Student: Which surface of the target does this nanobody cover? The target is a bacterial YlxR family protein.

Target sequence: MLERTCLACGRKTAKRELLRLSRTPEGVFVIDARQKLPGRGAYVCPTRACAELLQRKKGLHHGFRQQVPPEIYQRILDFVQETTMIGDNSAD

Starting nanobody: DVQLQASGGGSVQAGGSLRLSCVASQNIDDFLPMGWYRQVPGSQRERVALIWGSRINYAGSVEGRFTISRDNAKNSIYLQMNNLKPEDSAVYYCRAIDDPSYWGQGTQVTVSS

The predicted pose of the binder on its target:
């Protein structure tokens, strides 16, 4: 079973339960929901709580060991909200 | 890139059941979030049910009546619709949620009183 750690809450769970973020060779950060892009990825629970926590704690800065543009954090929040029903706190 | 085909719509009396199917052209692993949406003419498409790994979410109006499921061996998701009501009448769409998303063609569900 392939497991990864959520950069926001620290939960270790199967890759299929997590949203993957990838850094392209050009240094651009993208959402990789299909988990098919090459290279090393960073993972976060696909919940509003973890997306918000990731942003507050700058989890991608730590995961990629560099400054990360704030735009990707907002894109993660938007993506998670798009995939979550209003009033659903499935993160817990 | 991913093509989706939804089917299983039809006409049914209130209280009846239908099962919608959505077949993907490529392997749809548990990684890929997917869902069912519906649209009544003149309204925006609304979220009905979502599945992402083990996470399943329903709109409040259908919870307890509808069940989403995934069969990765058949590259498919399903929507079992029980105790149908006239307000469930709509065109139903399946979606594979990525950046950007992939949408299937709609399938009409009509529930008569």
């Amino acid at each position: 079973m392939l497991e990864r750690t959520c950069l926001a809450c620290g939960r270790k769970t199967a890759k299929r339960e997590l949203l993957r973020l990838s850094r392209t060779p050009e240094g651009v950060f993208v959402i990789d929901a299909r988990q098919k892009l090459p290279g090393r990825g960073a993972y976060v629970c696909p919940t509003r709580a973890c997306a918000e926590l990731l942003q507050r704690k700058k989890g991608l800065h730590h995961g990629f060991r560099q400054q990360v543009p704030p735009e990707i954090y907002q894109r993660i929040l938007d993506f998670v909200q798009e995939t979550t029903m209003i009033g659903d706190n499935s993160a817990d | 890139d991913v093509q989706l085909q939804a089917s299983g719509g039809g006409s049914v009396q209130a209280g009846g059941s239908l099962r919608l199917s959505c077949v993907a052209s490529q392997n749809i692993d548990d990684f890929l979030p997917m869902g069912w949406y519906r649209q009544v003419p003149g309204s925006q498409r609304e979220r009905v049910a979502l599945i992402w790994g083990s996470r399943i979410n329903y709109a409040g109006s259908v919870e307890g009546r509808f069940t989403i499921s995934r069969d990765n061996a058949k590259n498919s998701i399903y929507l079992q619709m029980n105790n149908l009501k006239p307000e469930d009448s709509a065109v139903y769409y399946c979606r594979a949620i990525d950046d950007p998303s992939y949408w299937g063609q709609g399938t009409q569900v009509t529930v008569s009183s």

Tutor: It covers a helix carrying target F79, E82 and T83, the loop after it, the loop around R34, and a patch including R16, E17 and P46. Numbering runs sequentially along each chain, without an antibody scheme. All structures and outcomes here are model predictions, untested by experiment.

Student: What does the nanobody swap D98E do? D98, in CDR3, rests against target R34.

Tutor: It is predicted to be neutral, so the starting sequence remains the working design, against which mutants are compared. The longer acid adds a salt bridge to target R34, without evident benefit.

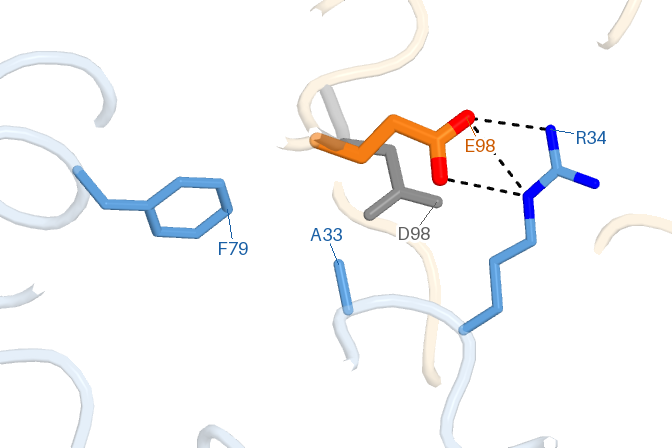
D98E near target A33, R34 and F79, with the old side chain gray, the new one orange and target residues blue. Dashes in these pictures mark polar contacts in a single prediction; the description keeps to bonds found in a majority of the models.

Student: And R55Y with D99E? In CDR2, R55 touches target P46 near the like-charged R11; in CDR3, D99 forms a salt bridge with target R75.

Tutor: This mutant is predicted to bind worse and is dropped. It cannot be placed reliably on the target, so neither swap can be singled out.

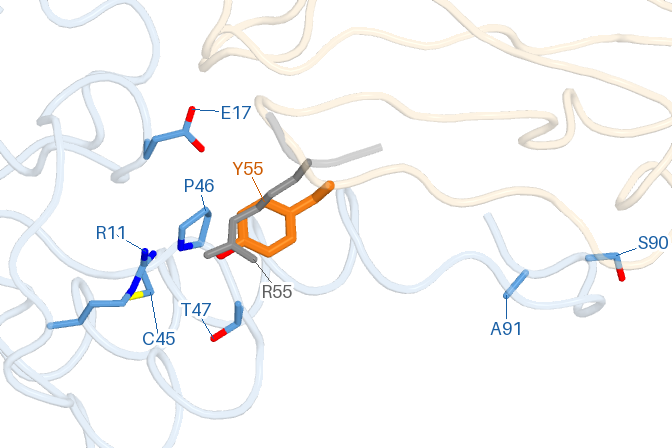
R55Y near target R11, E17 and P46.

Student: What about P33D with Y58E? P33, in CDR1, grazes target A33 and F79, and Y58, in CDR2, grazes target M85.

Tutor: Predicted binding is weaker, with no dependable arrangement, so both are left behind. Charges may suit these nonpolar neighbors poorly.

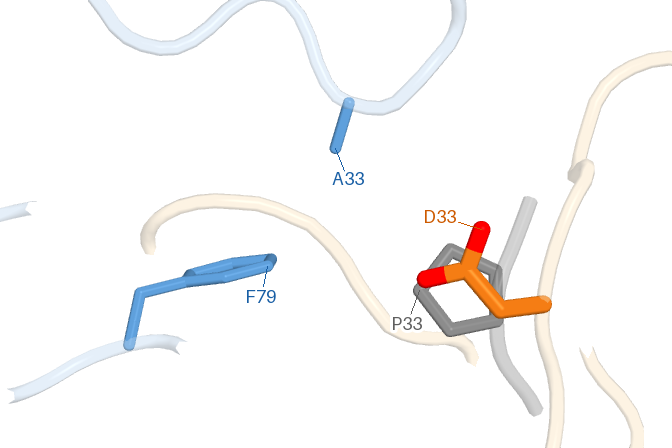
P33D near target A33 and F79.

Student: L50, in CDR2, lies against target T83 and M85. How does L50H fare?

Tutor: Predicted binding is about the same, so leucine stays. Histidine keeps both contacts, and the nanobody's Y37 gains a hydrogen bond to target E82.

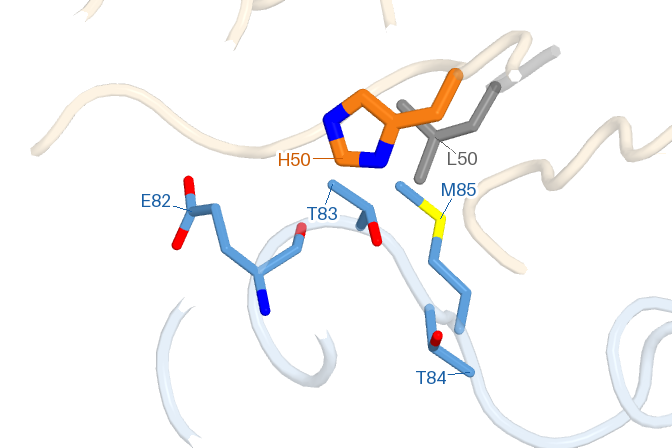
L50H near target T83 and M85.

Student: Suppose G53L comes with R55K. G53, in CDR2, skims target R16 and E17, while R55 touches target P46.

Tutor: The pair is predicted to be deleterious and is discarded. The binding position becomes uncertain. Leucine might crowd the loop, or lysine might replace arginine poorly.

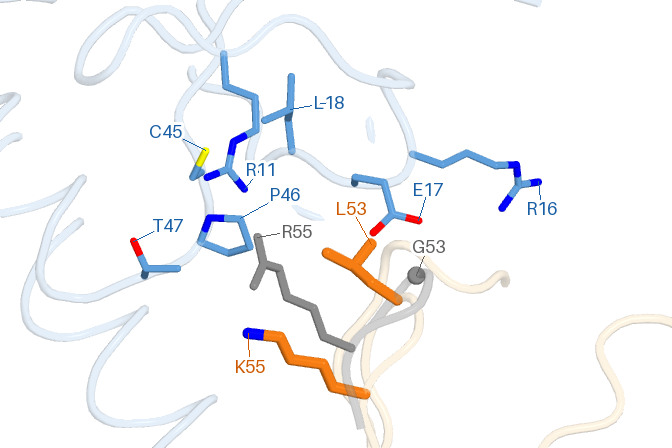
G53L and R55K near target R16, E17 and P46.

Student: How about F31K with D98E? F31, in CDR1, contacts target K15, R16, R34 and Q35, and D98 meets target R34.

Tutor: It is predicted to bind worse and is not kept. No trustworthy placement emerges. Since D98E alone is neutral, suspicion falls on F31K, which trades an aromatic ring for a positive charge among positive target residues.

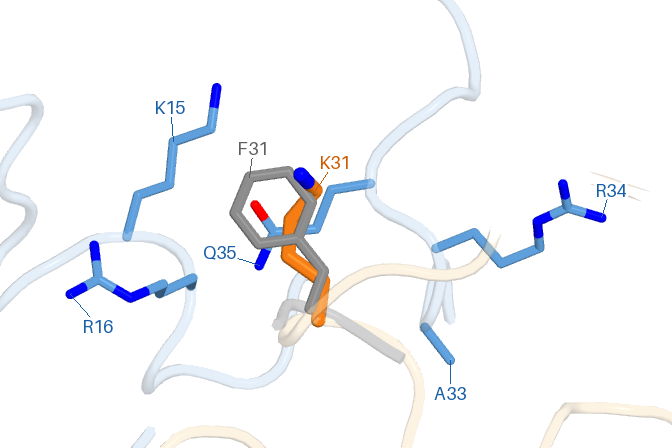
F31K near target K15, R16, R34 and Q35.

Student: What if D98, beside target R34, loses its charge through D98N?

Tutor: Predicted binding hardly changes, and aspartate stays. Asparagine only brushes target A33, R34 and F79, suggesting the charge contributes little in this design.

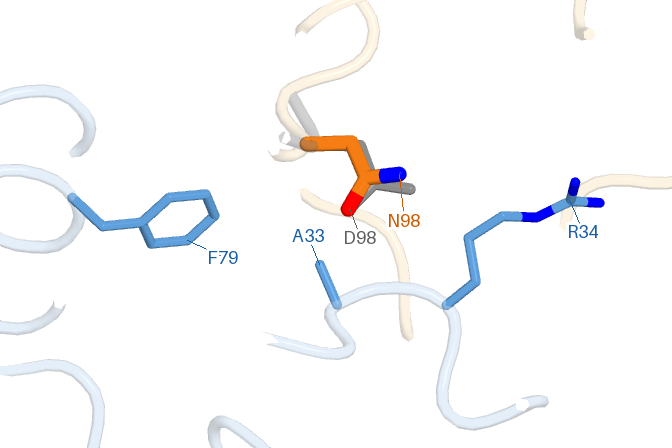
D98N near target A33, R34 and F79.

Student: Take L32F with R95K. L32, in CDR1, touches target R34, and R95, in CDR3, lies against target E82 in a salt bridge.

Tutor: Together they are predicted to be neutral and are not adopted. Phenylalanine still meets target R34, and lysine preserves the bridge, which may be the essential part of arginine's job.

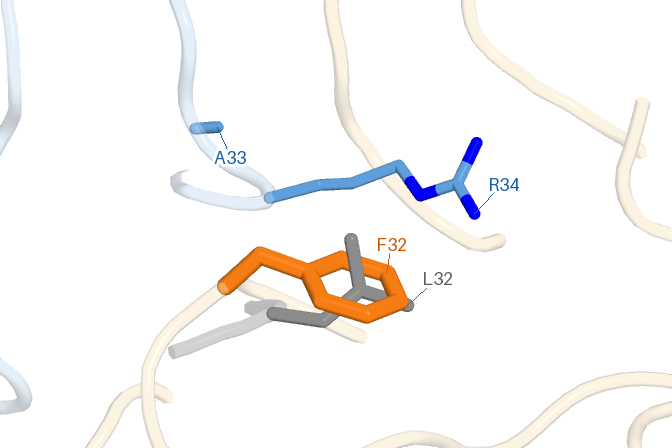
L32F near target A33 and R34.

Student: N57, in CDR2, hydrogen-bonds to target D88. What happens with N57S?

Tutor: The mutant is predicted to bind about equally well, so N57 remains. Serine touches target M85 and D88 without that hydrogen bond, which therefore looks dispensable.

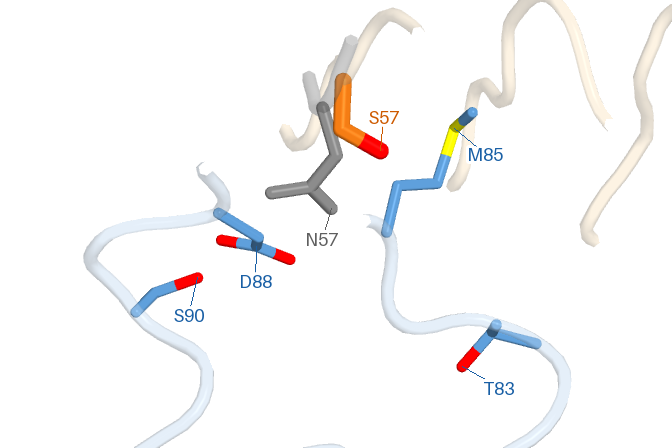
N57S near target M85 and D88.

Student: And D30V with P100G? D30, in CDR1, lies against target R16 in a salt bridge; P100, in CDR3, has no lasting target contact.

Tutor: Predicted binding is stronger, and both swaps enter the working design. Valine only grazes target R16, and glycine makes no steady contact. Elsewhere, D98 gains a salt bridge to target R34, while R47 and N57 gain hydrogen bonds to the backbone of target M85 and T84, respectively. Q26 loses its bond to target R34. The loops may settle differently, but neither swap can take sole credit.

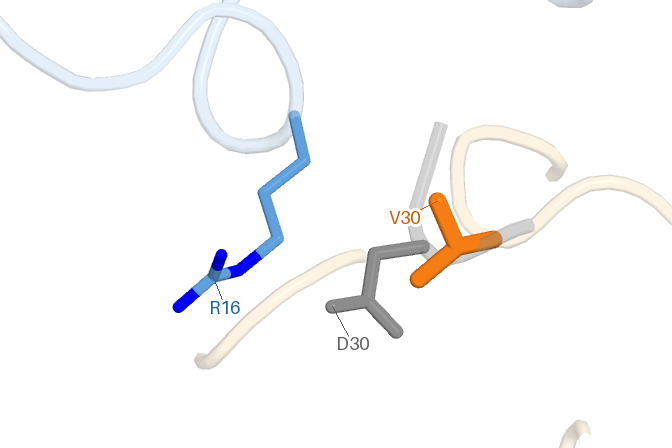
D30V near target R16.

Student: L50 now touches target T83, T84 and I86. What does L50M do?

Tutor: It is predicted to be neutral, so leucine is retained. Methionine contacts target T83 and M85, and nearby contacts reshuffle. This position seems to accept several fairly large side chains.

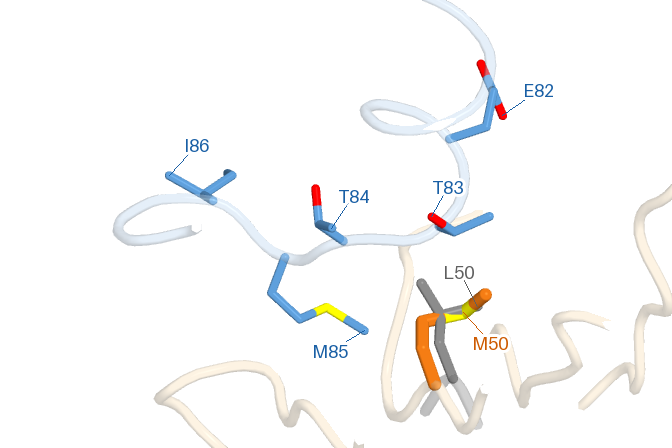
L50M near target T83, T84, M85 and I86.

Student: Consider L32G with S54V. L32 now rests against target A33, and S54, in CDR2, hydrogen-bonds to target E17 through both side chain and backbone.

Tutor: This mutant is predicted to bind better and becomes the working design. Valine keeps the backbone bond and lies against target E17; glycine just brushes target R34. P33 settles against target A33, and D29 trades its salt bridge with target K36 for one with R16, also bonding through its backbone to target R34. F31 loses some contacts. Glycine may let CDR1 refit, though the swaps are not separated.

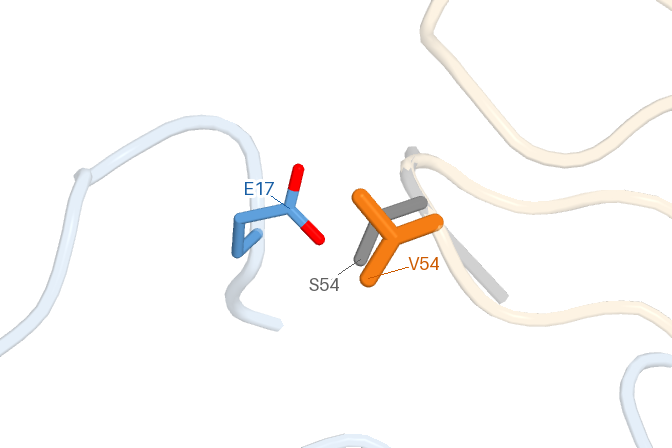
S54V near target E17.

Student: The nanobody's M34, in CDR1, has only a glancing contact with target R34. What about M34Q?

Tutor: Predicted binding is far weaker, so methionine stays. The model finds no convincing placement. So slight a contact cannot explain this; methionine here usually points into the nanobody's core, where a polar amide could disturb the loop's support.

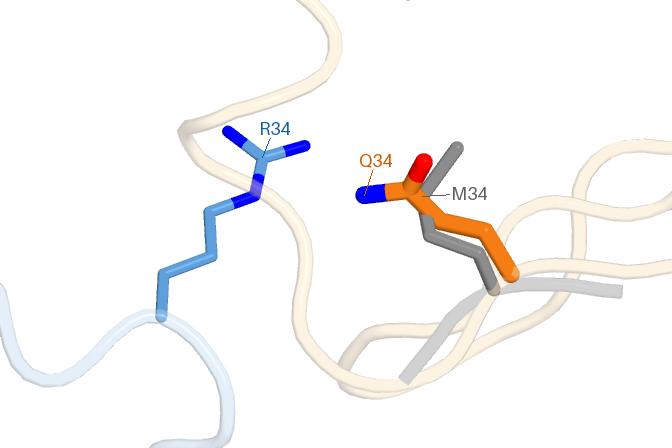
M34Q near target R34.

Student: R55 now touches target P46 and holds target E17 by a salt bridge and a bond to its backbone. How does R55S fare?

Tutor: It is predicted to be strongly deleterious and is rejected. Serine keeps no steady contact, presumably being too short. The earlier mutants containing tyrosine or lysine here also fit a preference for arginine, though each carries another swap.

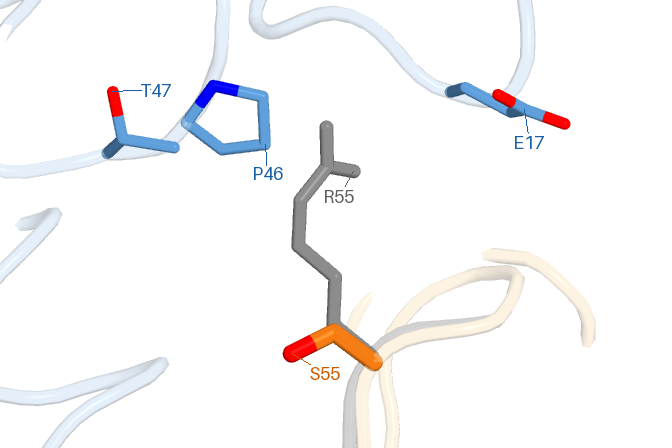
R55S near target E17 and P46.

Student: V54 lies against target E17 and bonds to it through its own backbone. What does V54N do?

Tutor: The swap is predicted to be beneficial and joins the working design. Yet asparagine has no steady target contact. L50 and N57 gain contact with target M85, while D29 loses its bridge to target R16. These changes do not clearly explain the gain; asparagine may simply suit the CDR2 turn.

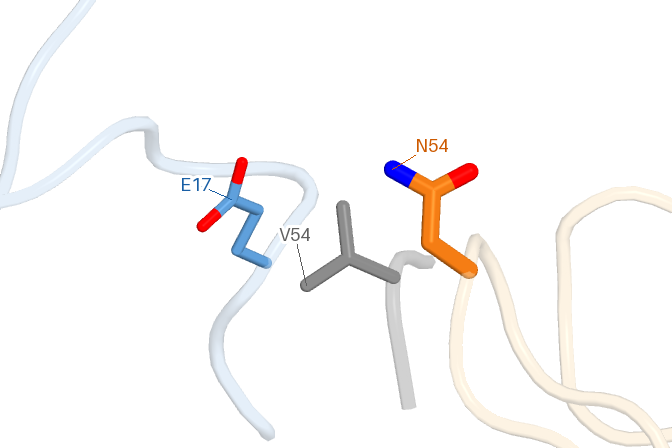
V54N near target E17.

Student: D98 now has a salt bridge with target R34 and a hydrogen bond to the backbone of target A33. What about D98Q?

Tutor: The mutant is predicted to bind much worse, so D98 is kept. Its placement becomes unreliable. Glutamine is longer and uncharged, and either change could break those links. The neutral results for D98E and D98N come from the starting design, where D98 has neither link, so its importance probably depends on its surroundings.

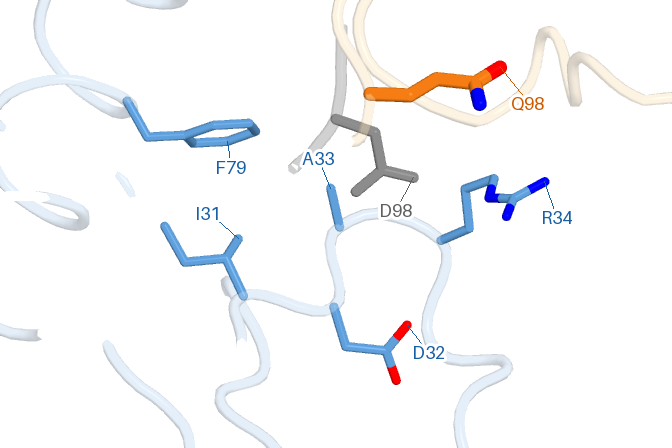
D98Q near target A33 and R34.

Student: And L50V with N57Q? L50 contacts target T83 and M85, and N57 contacts target T84 and M85.

Tutor: Predicted binding is much weaker, and neither is carried forward. Both positions lose target M85, and D98 loses its bridge to target R34. Valine may be too short where histidine and methionine suffice, but glutamine could share the blame.

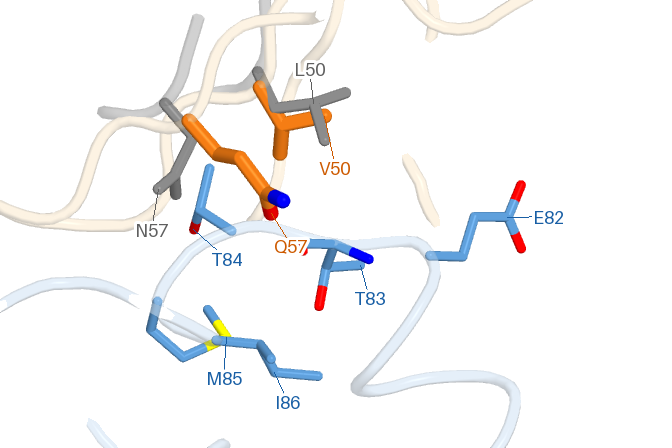
L50V and N57Q near target T83, T84 and M85.

Student: R95 forms a salt bridge with target E82. What happens with R95L?

Tutor: It is predicted to be highly deleterious, so arginine remains. Leucine makes no lasting contact. The framework's Y37 also loses its hydrogen bond to target E82, and R47 its bonds to the backbone of target Q81 and E82. Since lysine is tolerated in the earlier pair, positive charge here probably anchors this network.

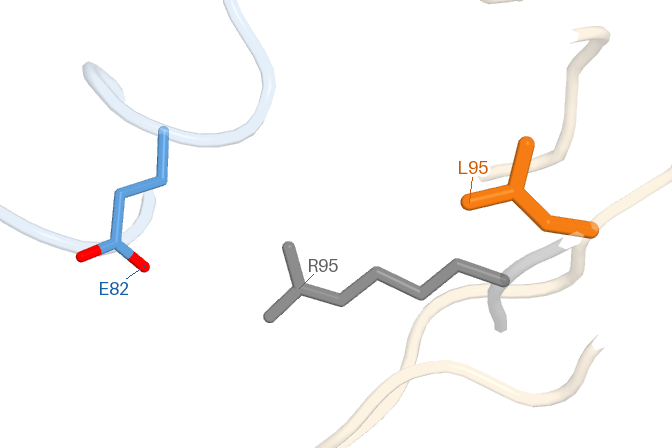
R95L near target E82.

Student: P33 now lies against target A33 and F79, and its backbone bonds to target R34. What does P33V do?

Tutor: This mutant is predicted to bind far worse and is set aside. Valine touches target F79 and T83, the nanobody shifts, and Y37 and R47 lose those same hydrogen bonds. Proline's rigid ring may hold CDR1 in register, which also fits the earlier result for P33D with Y58E.

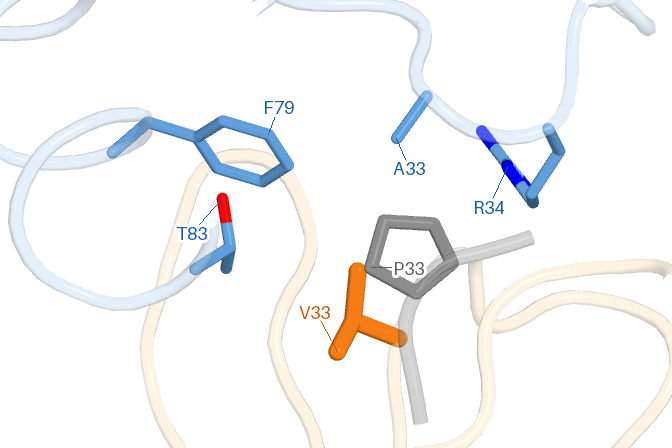
P33V near target A33, R34, F79 and T83.

Student: Which design comes out best overall?

Tutor: The one carrying D30V, L32G, S54N and P100G. It is predicted to bind much better than the start, with moderate confidence in the modelled interface.

Final nanobody: DVQLQASGGGSVQAGGSLRLSCVASQNIDVFGPMGWYRQVPGSQRERVALIWGNRINYAGSVEGRFTISRDNAKNSIYLQMNNLKPEDSAVYYCRAIDDGSYWGQGTQVTVSS

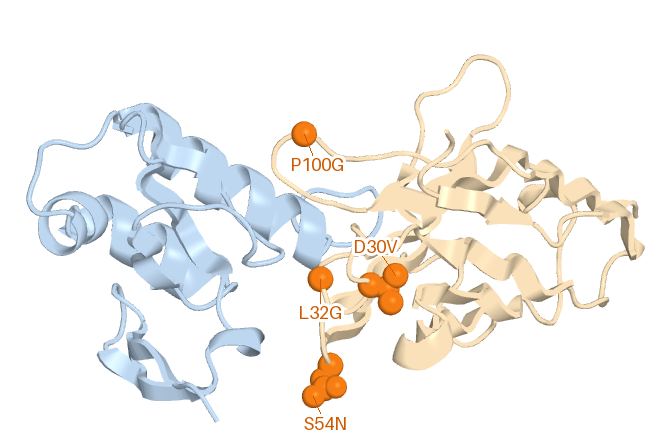
The whole final complex, with the target pale blue, the nanobody pale orange and side chains that differ from the start as orange spheres.

Student: So what does this target want from a binder?

Tutor: The predictions favor a positive side chain at binder position 95 for target E82, supported by Y37 and R47, and arginine at 55 for target E17 and P46. In the improved design they favor aspartate at 98 for target R34, while D99 pairs with target R75.

Nonpolar contact comes from W52 and I97 against target F79 and T83, though neither is varied, and from a fairly large residue at 50 reaching target M85. In CDR1, the predictions favor keeping F31, P33 and M34. They also favor asparagine at 54 and, with credit less certain, V30, G32 and G100.

They argue against shortening and neutralizing 55 or 95, glutamine at 34 or 98, replacing the proline at 33, and probably positive charge at 31. Nor do they reliably reward extra salt bridges: the swaps that help make little direct contact and may work by letting the loops fit.